# Fitting a nanobody to a DprA winged helix domain

How do you grip a surface that is charged in one place and greasy in the next? This site, on a DprA winged helix domain-containing protein from an Acidobacteriota bacterium, mixes acidic side chains and arginines with leucines and a methionine. Burying hydrocarbon pays, but burying a charge without a partner costs.

Our target: MRPMTPTLLSAGIARDLLTLRQEFFDMPGLCLTAPQVVRLLDVPPEAADCMLTTLLQEGYLFRTTSGAYDRRYPARVES

Our starting nanobody: QVQLVESGGGLVQPGGSLRLSCAASGFTPGPYSLGWFRQDPGKEREFVAALIVVIDKTAYADSVKGRFTISRDNAKNTLYLQMNNPKPEDTAVYYCARKDIIRDGPGRTRIRYWGQGTQVTVSS

Here is the predicted structure of the unmutated complex.
């Protein structure tokens, strides 16, 4: 349960969110777990969860069956 | 100063193999990722593969998954791209890249470095 939203994030967390989004954008096929985000950005686990939940809610990421996060491309009308 | 130098390019037949190398020097400690990109004349650079060093995580473009492998020899500061079963559409100039992510107050600054490229030609 994550009560935090992008509007509740500090300036540092908001910039880390942008960085995380850019990493997924720059590396098609990148798939990360929350602990990997913690290590990648050197952020507390709560911040990593907040950032990942934000990107899920925006539809930018989806959660794989293994619990990792993968980039979702724009939805096709028929799919 | 900071340098990335590619080598190992050349002519290869489809179904063969080729190994590209990228020697890195002059970089400071910190979190970074390494990667390979490629470019056809008149097109934008295309992502091929990356290695995020701190988490030892790789990513591959769909077009090369299962055929190309990115790896690193930390002792030699050298990044590799093993190209197995290359296809004519893999013909391009291949660039080694490094991206540093530096803390900048409450956020991050991203700095990118590029090598000069090495030509790979896959003949039919």
């Amino acid at each position: 349960m994550r009560p935090m939203t992008p509007t509740l994030l500090s300036a540092g967390i908001a910039r880390d969110l942008l960085t995380l989004r850019q990493e997924f954008f720059d590396m098609p096929g990148l798939c990360l777990t929350a602990p990997q985000v913690v290590r990648l950005l050197d952020v507390p686990p709560e911040a990593a969860d907040c950032m990942l939940t934000t990107l899920l809610q925006e539809g930018y990421l989806f959660r794989t069956t293994s619990g990792a996060y993968d980039r979702r491309y724009p939805a096709r009308v028929e799919s | 100063q900071v340098q990335l130098v590619e080598s190992g390019g050349g002519l290869v037949q489809p179904g063969g193999s080729l190994r590209l190398s990228c020697a890195a020097s002059g970089f400071t400690p910190g979190p970074y990722s390494l990667g390979w990109f490629r470019q056809d004349p008149g097109k934008e650079r295309e992502f091929v593969a990356a290695l995020i060093v701190v988490i030892d995580k790789t990513a591959y473009a769909d077009s090369v998954k299962g055929r190309f492998t990115i790896s690193r020899d930390n002792a030699k500061n050298t990044l590799y791209l093993q190209m197995n079963n290359p296809k004519p559409e893999d013909t391009a100039v291949y660039y080694c890249a490094r991206k540093d992510i530096i803390r900048d107050g409450p956020g991050r600054t991203r700095i990118r470095y590029w090598g000069q490229g090495t030509q790979v030609t896959v003949s039919s």

Every structure and binding outcome here is a computer prediction, with no experimental measurement behind it. Numbering runs sequentially along each chain.

At the outset, the binder's framework F47 and its CDR2 cover the target's M27 to L40 region, while CDR3 offers positive charges to target D16, E23 and D26. Each trial makes replacements in the binder and is compared with the incumbent, the best design so far.

## I101F/R110V

The I101F/R110V variant shows poorer predicted binding. In CDR3, F101 settles against target T19, E23 and L40, where isoleucine made only glancing contact. But V110 gives up arginine's salt bridge to target D26 and its packing on Q22, and binder R103 loses its backbone partners. The polar losses may outweigh the new packing.

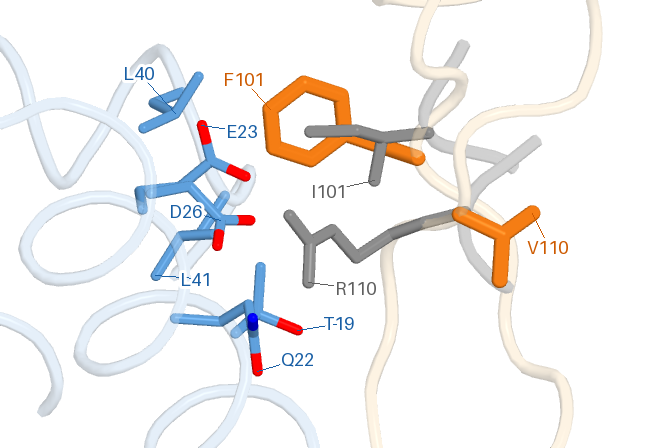
I101F/R110V near target T19, E23, D26 and L40, with old side chains gray, new ones orange and target residues blue. The close-ups each come from a single predicted structure, whose polar contacts are dashed; the discussion ignores those that don't recur across predictions.

## R108Y

Introduced into CDR3, R108Y is a predicted setback for binding. Tyrosine keeps the packing and backbone hydrogen bond at target L41, but loses the D16 salt bridge and T19 contact. In this loop, arginine's charge and reach probably help.

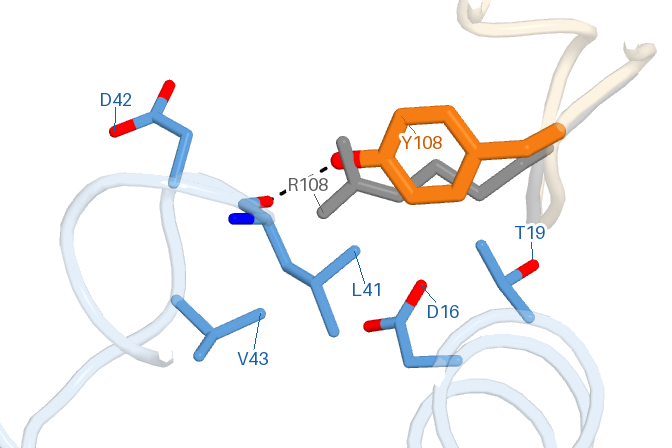
R108Y beside target D16, T19 and L41.

## I55R/P106N/G107V/R110V

The computed affinity of I55R/P106N/G107V/R110V comes out far behind the incumbent's. No reliable pose emerges, so we cannot read new contacts. Previously, CDR2's I55 lay against target Q36 and R39; an arginine there might repel R39, though any of these replacements could contribute.

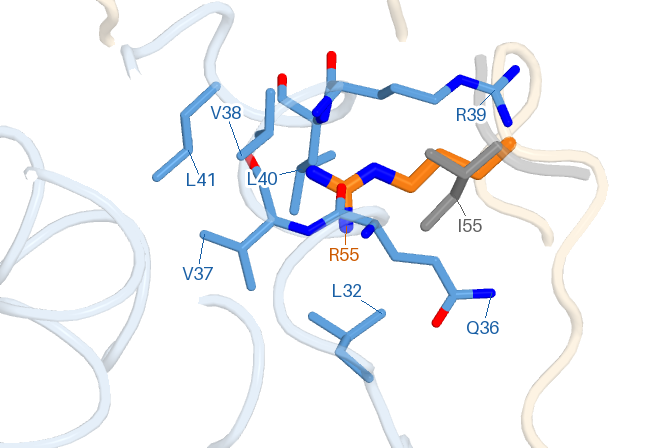
I55R, laid onto the earlier design's pose, near target Q36, R39 and L40.

## G107E

Once G107E is made, the modelled interaction is undermined. Glutamate only grazes target R15, as glycine did, and forms no salt bridge. Next door, binder R108 lets go of target T19 and L41, suggesting that glycine permits a useful CDR3 shape.

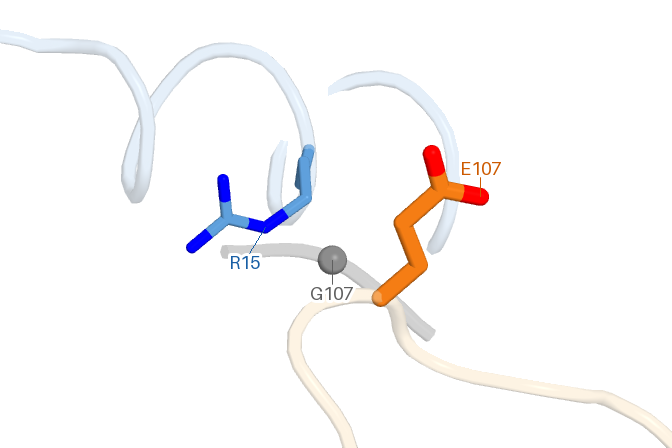
G107E near target R15, with the old binder laid onto the new pose.

## K57Y/R103E/R110H/R112K

The K57Y/R103E/R110H/R112K variant shows much poorer predicted binding. In CDR2, Y57 adds contacts with target G29 and L30. In CDR3, however, E103 abandons the backbone of target L41 and D42, and neither H110 nor K112 holds D26. The pose shifts, and other packing on target M27 and L30 disappears.

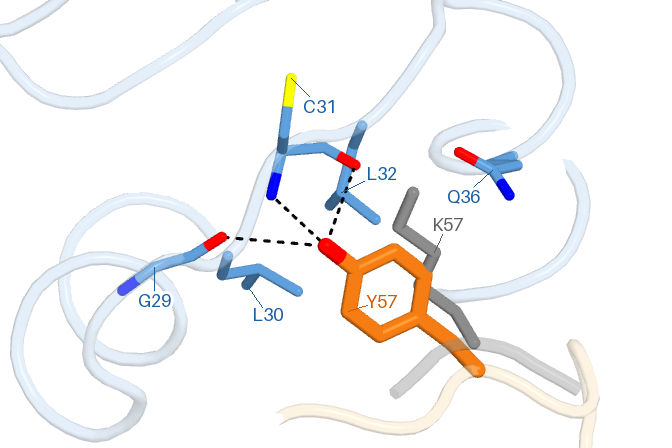
K57Y beside target G29, L30 and C31.

## I55Y/K99R/G107R/R110N

Introduced together, I55Y/K99R/G107R/R110N are a large predicted setback. The complex is too uncertain to interpret. The replacements touch both the packing on target Q36 and R39 and the salt bridges to E23 and D26, so we cannot single out a cause.

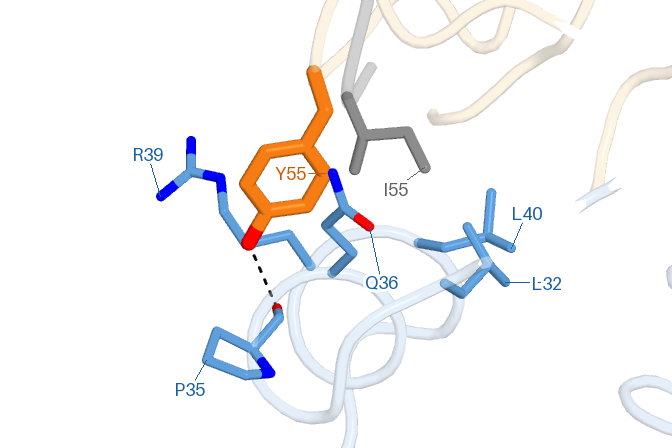
I55Y with target Q36, R39 and L40.

## P31V

The predicted affinity of the P31V variant comes out ahead, making it our incumbent. In CDR1, proline has no lasting target contact, and valine just brushes target L40. That hardly explains the gain; perhaps the loop relaxes without proline's ring.

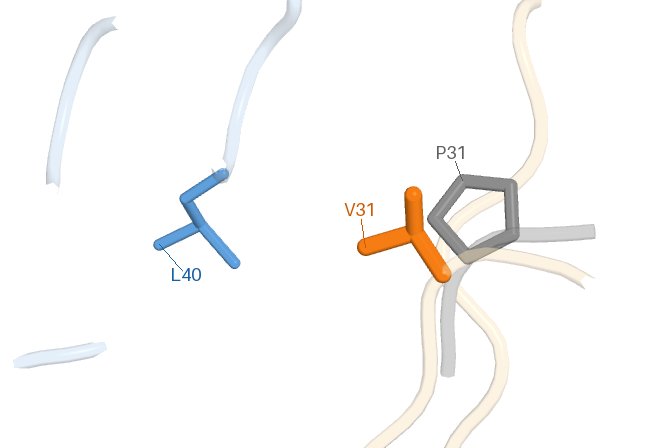
P31V near target L40.

## K57E/D104S/G107F/R112Y

Once K57E/D104S/G107F/R112Y is made, the modelled interaction is severely undermined. Position 57 trades packing on target C31 for a hydrogen bond to Q36, while S104 and F107 gain nothing. Y112 reduces a salt bridge with target D26 to a hydrogen bond, and binder V54 loses its backbone bond to target R39.

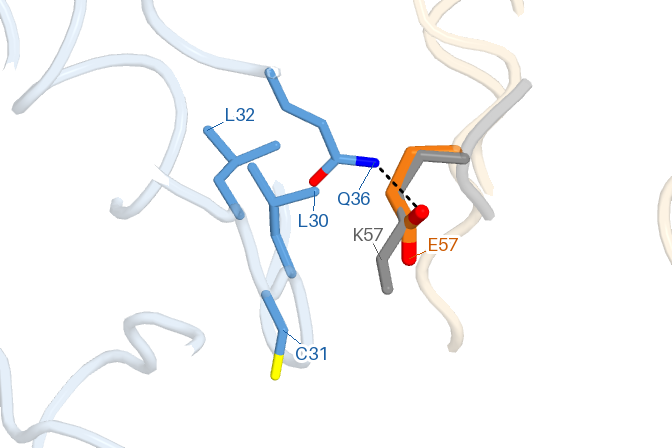
K57E near target C31 and Q36.

## V54I/I55D

The V54I/I55D variant shows far poorer predicted binding. These CDR2 positions previously engaged target Q36, R39 and L40; now there is no trustworthy pose. Aspartate might seem a natural partner for R39, but it removes hydrocarbon surface and is costly to desolvate, a plausible but unproven explanation.

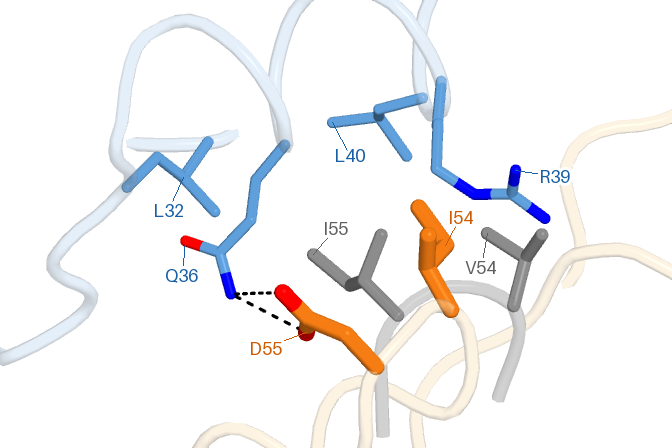
V54I/I55D near target Q36, R39 and L40.

## K99A/R103L/P106L/R112H

Introduced into CDR3, K99A/R103L/P106L/R112H is a major predicted setback. L106 now rests on target R15, and L103 loses only a faint contact. But A99 forfeits the salt bridges to target E23 and D26, and H112 scarcely reaches D26. Extra packing apparently cannot repay those lost charges.

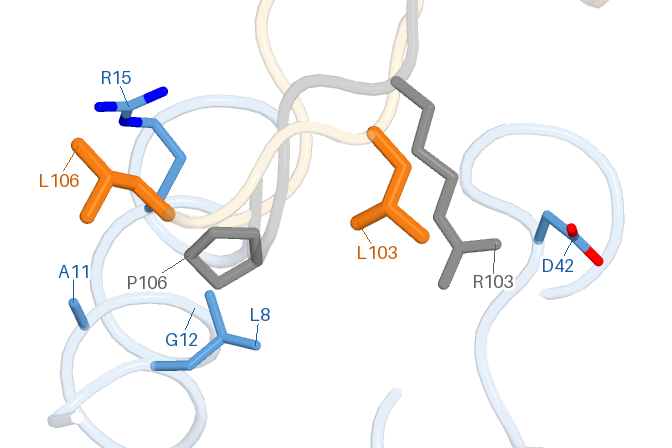
P106L and R103L near target R15 and D42.

## I55T/A59L/D104L/P106T

The computed affinity of I55T/A59L/D104L/P106T falls far behind. Without a dependable pose, we can only speculate: threonine makes position 55 more polar, and leucine may crowd the spot where CDR2's small A59 meets target L30.

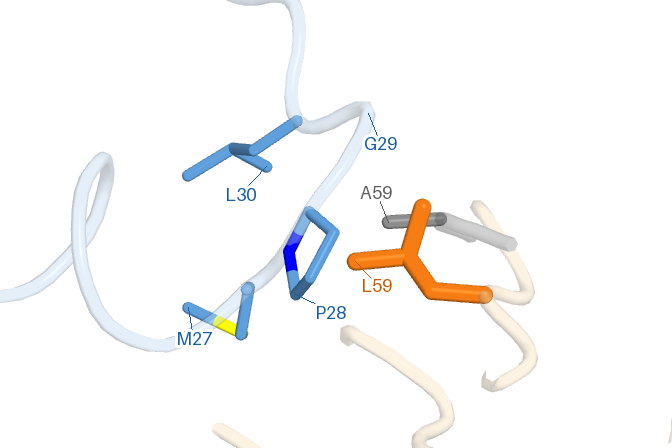
A59L beside target M27 and L30.

## I55V/I101E/D104W/R110Y

Once I55V/I101E/D104W/R110Y is made, the modelled interaction is greatly weakened. V55 keeps target Q36 and R39 and adds L40, while W104 finds no partner. E101 leaves target E23, perhaps repelled. Y110 rests on target T19 but surrenders the bridges to E23 and D26 that arginine makes in this incumbent.

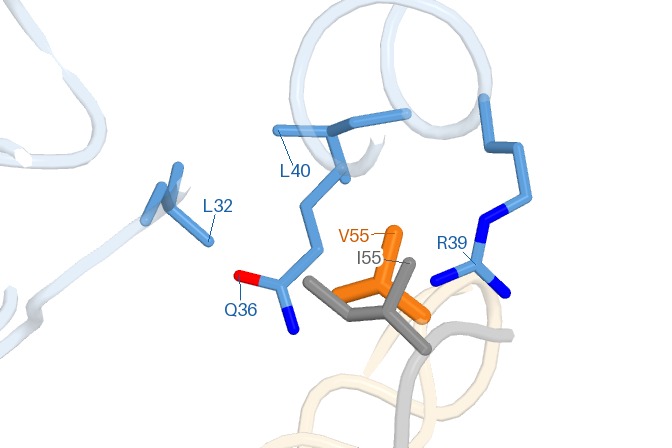
I55V against target Q36, R39 and L40.

## V31L/P106D

The V31L/P106D variant shows much poorer predicted binding. L31 skims target L40 just as valine did, and position 106 exchanges a faint touch on R15 for one on L18. CDR3 rearranges its contacts: binder R103 takes over target D16, while R108 loses D16, T19 and L41. The new arrangement may simply fit less well.

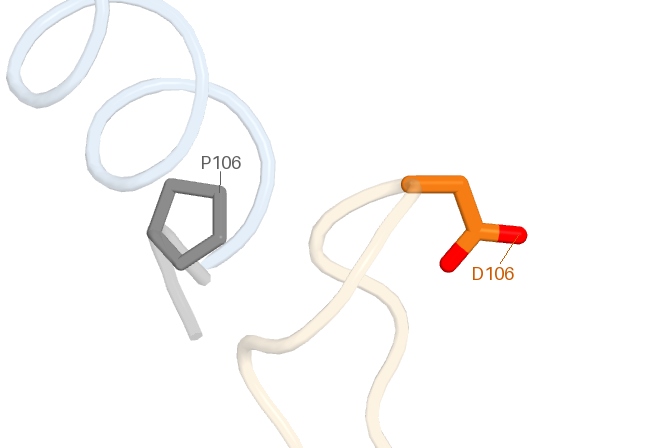
P106D, with the old binder laid onto the new pose and no target residue close enough to draw.

## I52F/G107Y

Introduced together, I52F/G107Y are a large predicted setback. CDR2's F52 keeps target M27 and L30 and adds E23 and L40, while Y107 leans on R15. Yet binder V54 loses target L40. The contacts leave so large a drop unexplained, though crowding is possible.

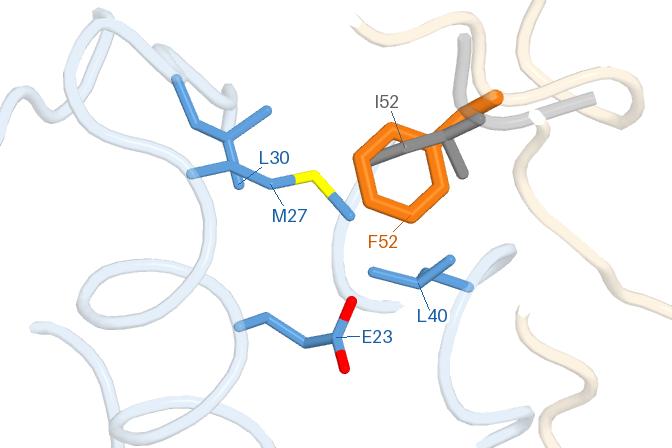
I52F among target E23, M27, L30 and L40.

## K57V/P106G

The predicted affinity of K57V/P106G comes out ahead, and both replacements carry forward. V57 packs against target L32 and Q36, where lysine lay on C31. G106 turns proline's light touch on target R15 into a backbone hydrogen bond. Either a compact hydrophobe or a freer backbone could be responsible.

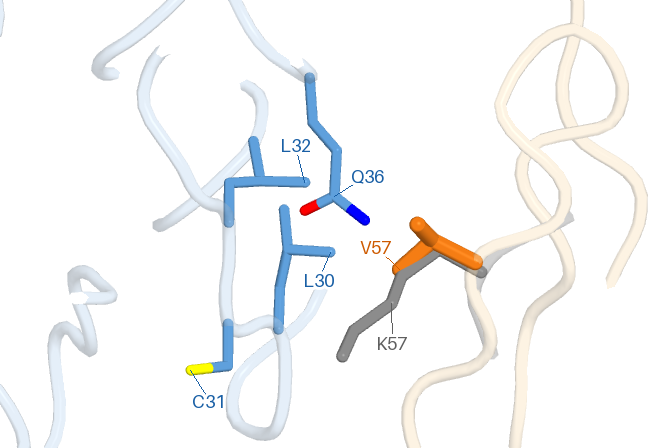
K57V beside target C31, L32 and Q36.

## V54I/D100E/I102P/D104G

Once V54I/D100E/I102P/D104G is made, the modelled interaction is strengthened, giving a new incumbent. I54 keeps target L40 but loses the backbone bond to R39, and E100 stays uninvolved. Positions 102 and 104, previously unengaged, now make backbone hydrogen bonds to target T19 and D16. Binder I55 and I101 gain packing on target L40, while R108 releases D16 and L41, so its grip is evidently replaceable. With V54I tolerated here, I55D looks the likelier cause of that pair's earlier loss.

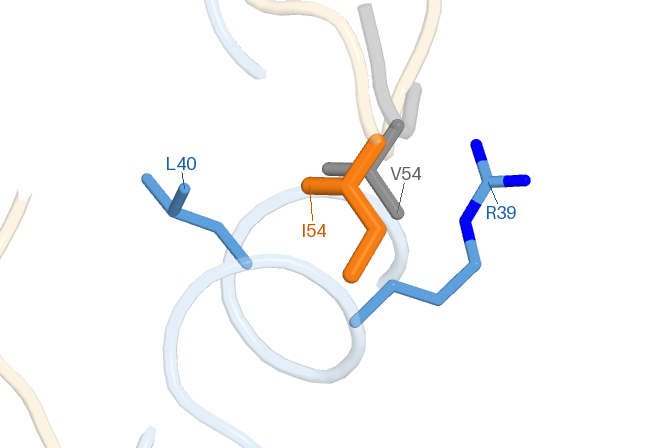
V54I beside target R39 and L40.

## What this target wants

The best design carries P31V/V54I/K57V/D100E/I102P/D104G/P106G. It has a confidently modelled interface and is predicted to bind far better than the start.

Its sequence: QVQLVESGGGLVQPGGSLRLSCAASGFTPGVYSLGWFRQDPGKEREFVAALIVIIDVTAYADSVKGRFTISRDNAKNTLYLQMNNPKPEDTAVYYCARKEIPRGGGGRTRIRYWGQGTQVTVSS

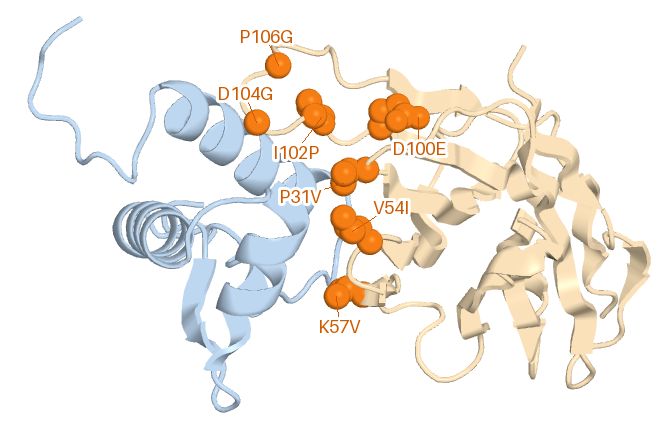
The whole final complex, target pale blue and binder pale orange, with side chains that differ from the start as orange spheres.

The predictions favor a compact hydrophobic face. Binder F47, A50, I52 and A59 cover the target's M27 to L30 stretch, while I54, I55, V57 and I101 pack around L32, Q36, R39 and L40. Keep position 55 aliphatic: every variant with a polar, charged or aromatic residue there lacks a reliable pose.

They also favor positive K99, R110 and R112 facing target E23 and D26. Every trial replacing one of these fares worse, though always alongside other replacements.

Finally, they favor a CDR3 whose backbone can reach the target helix at D16 and T19, as with P102 and G104, together with glycines at 106 and 107. Avoid adding a side chain at 107, giving up the charges that face the acidic patch, or assuming that more bulk means a better fit.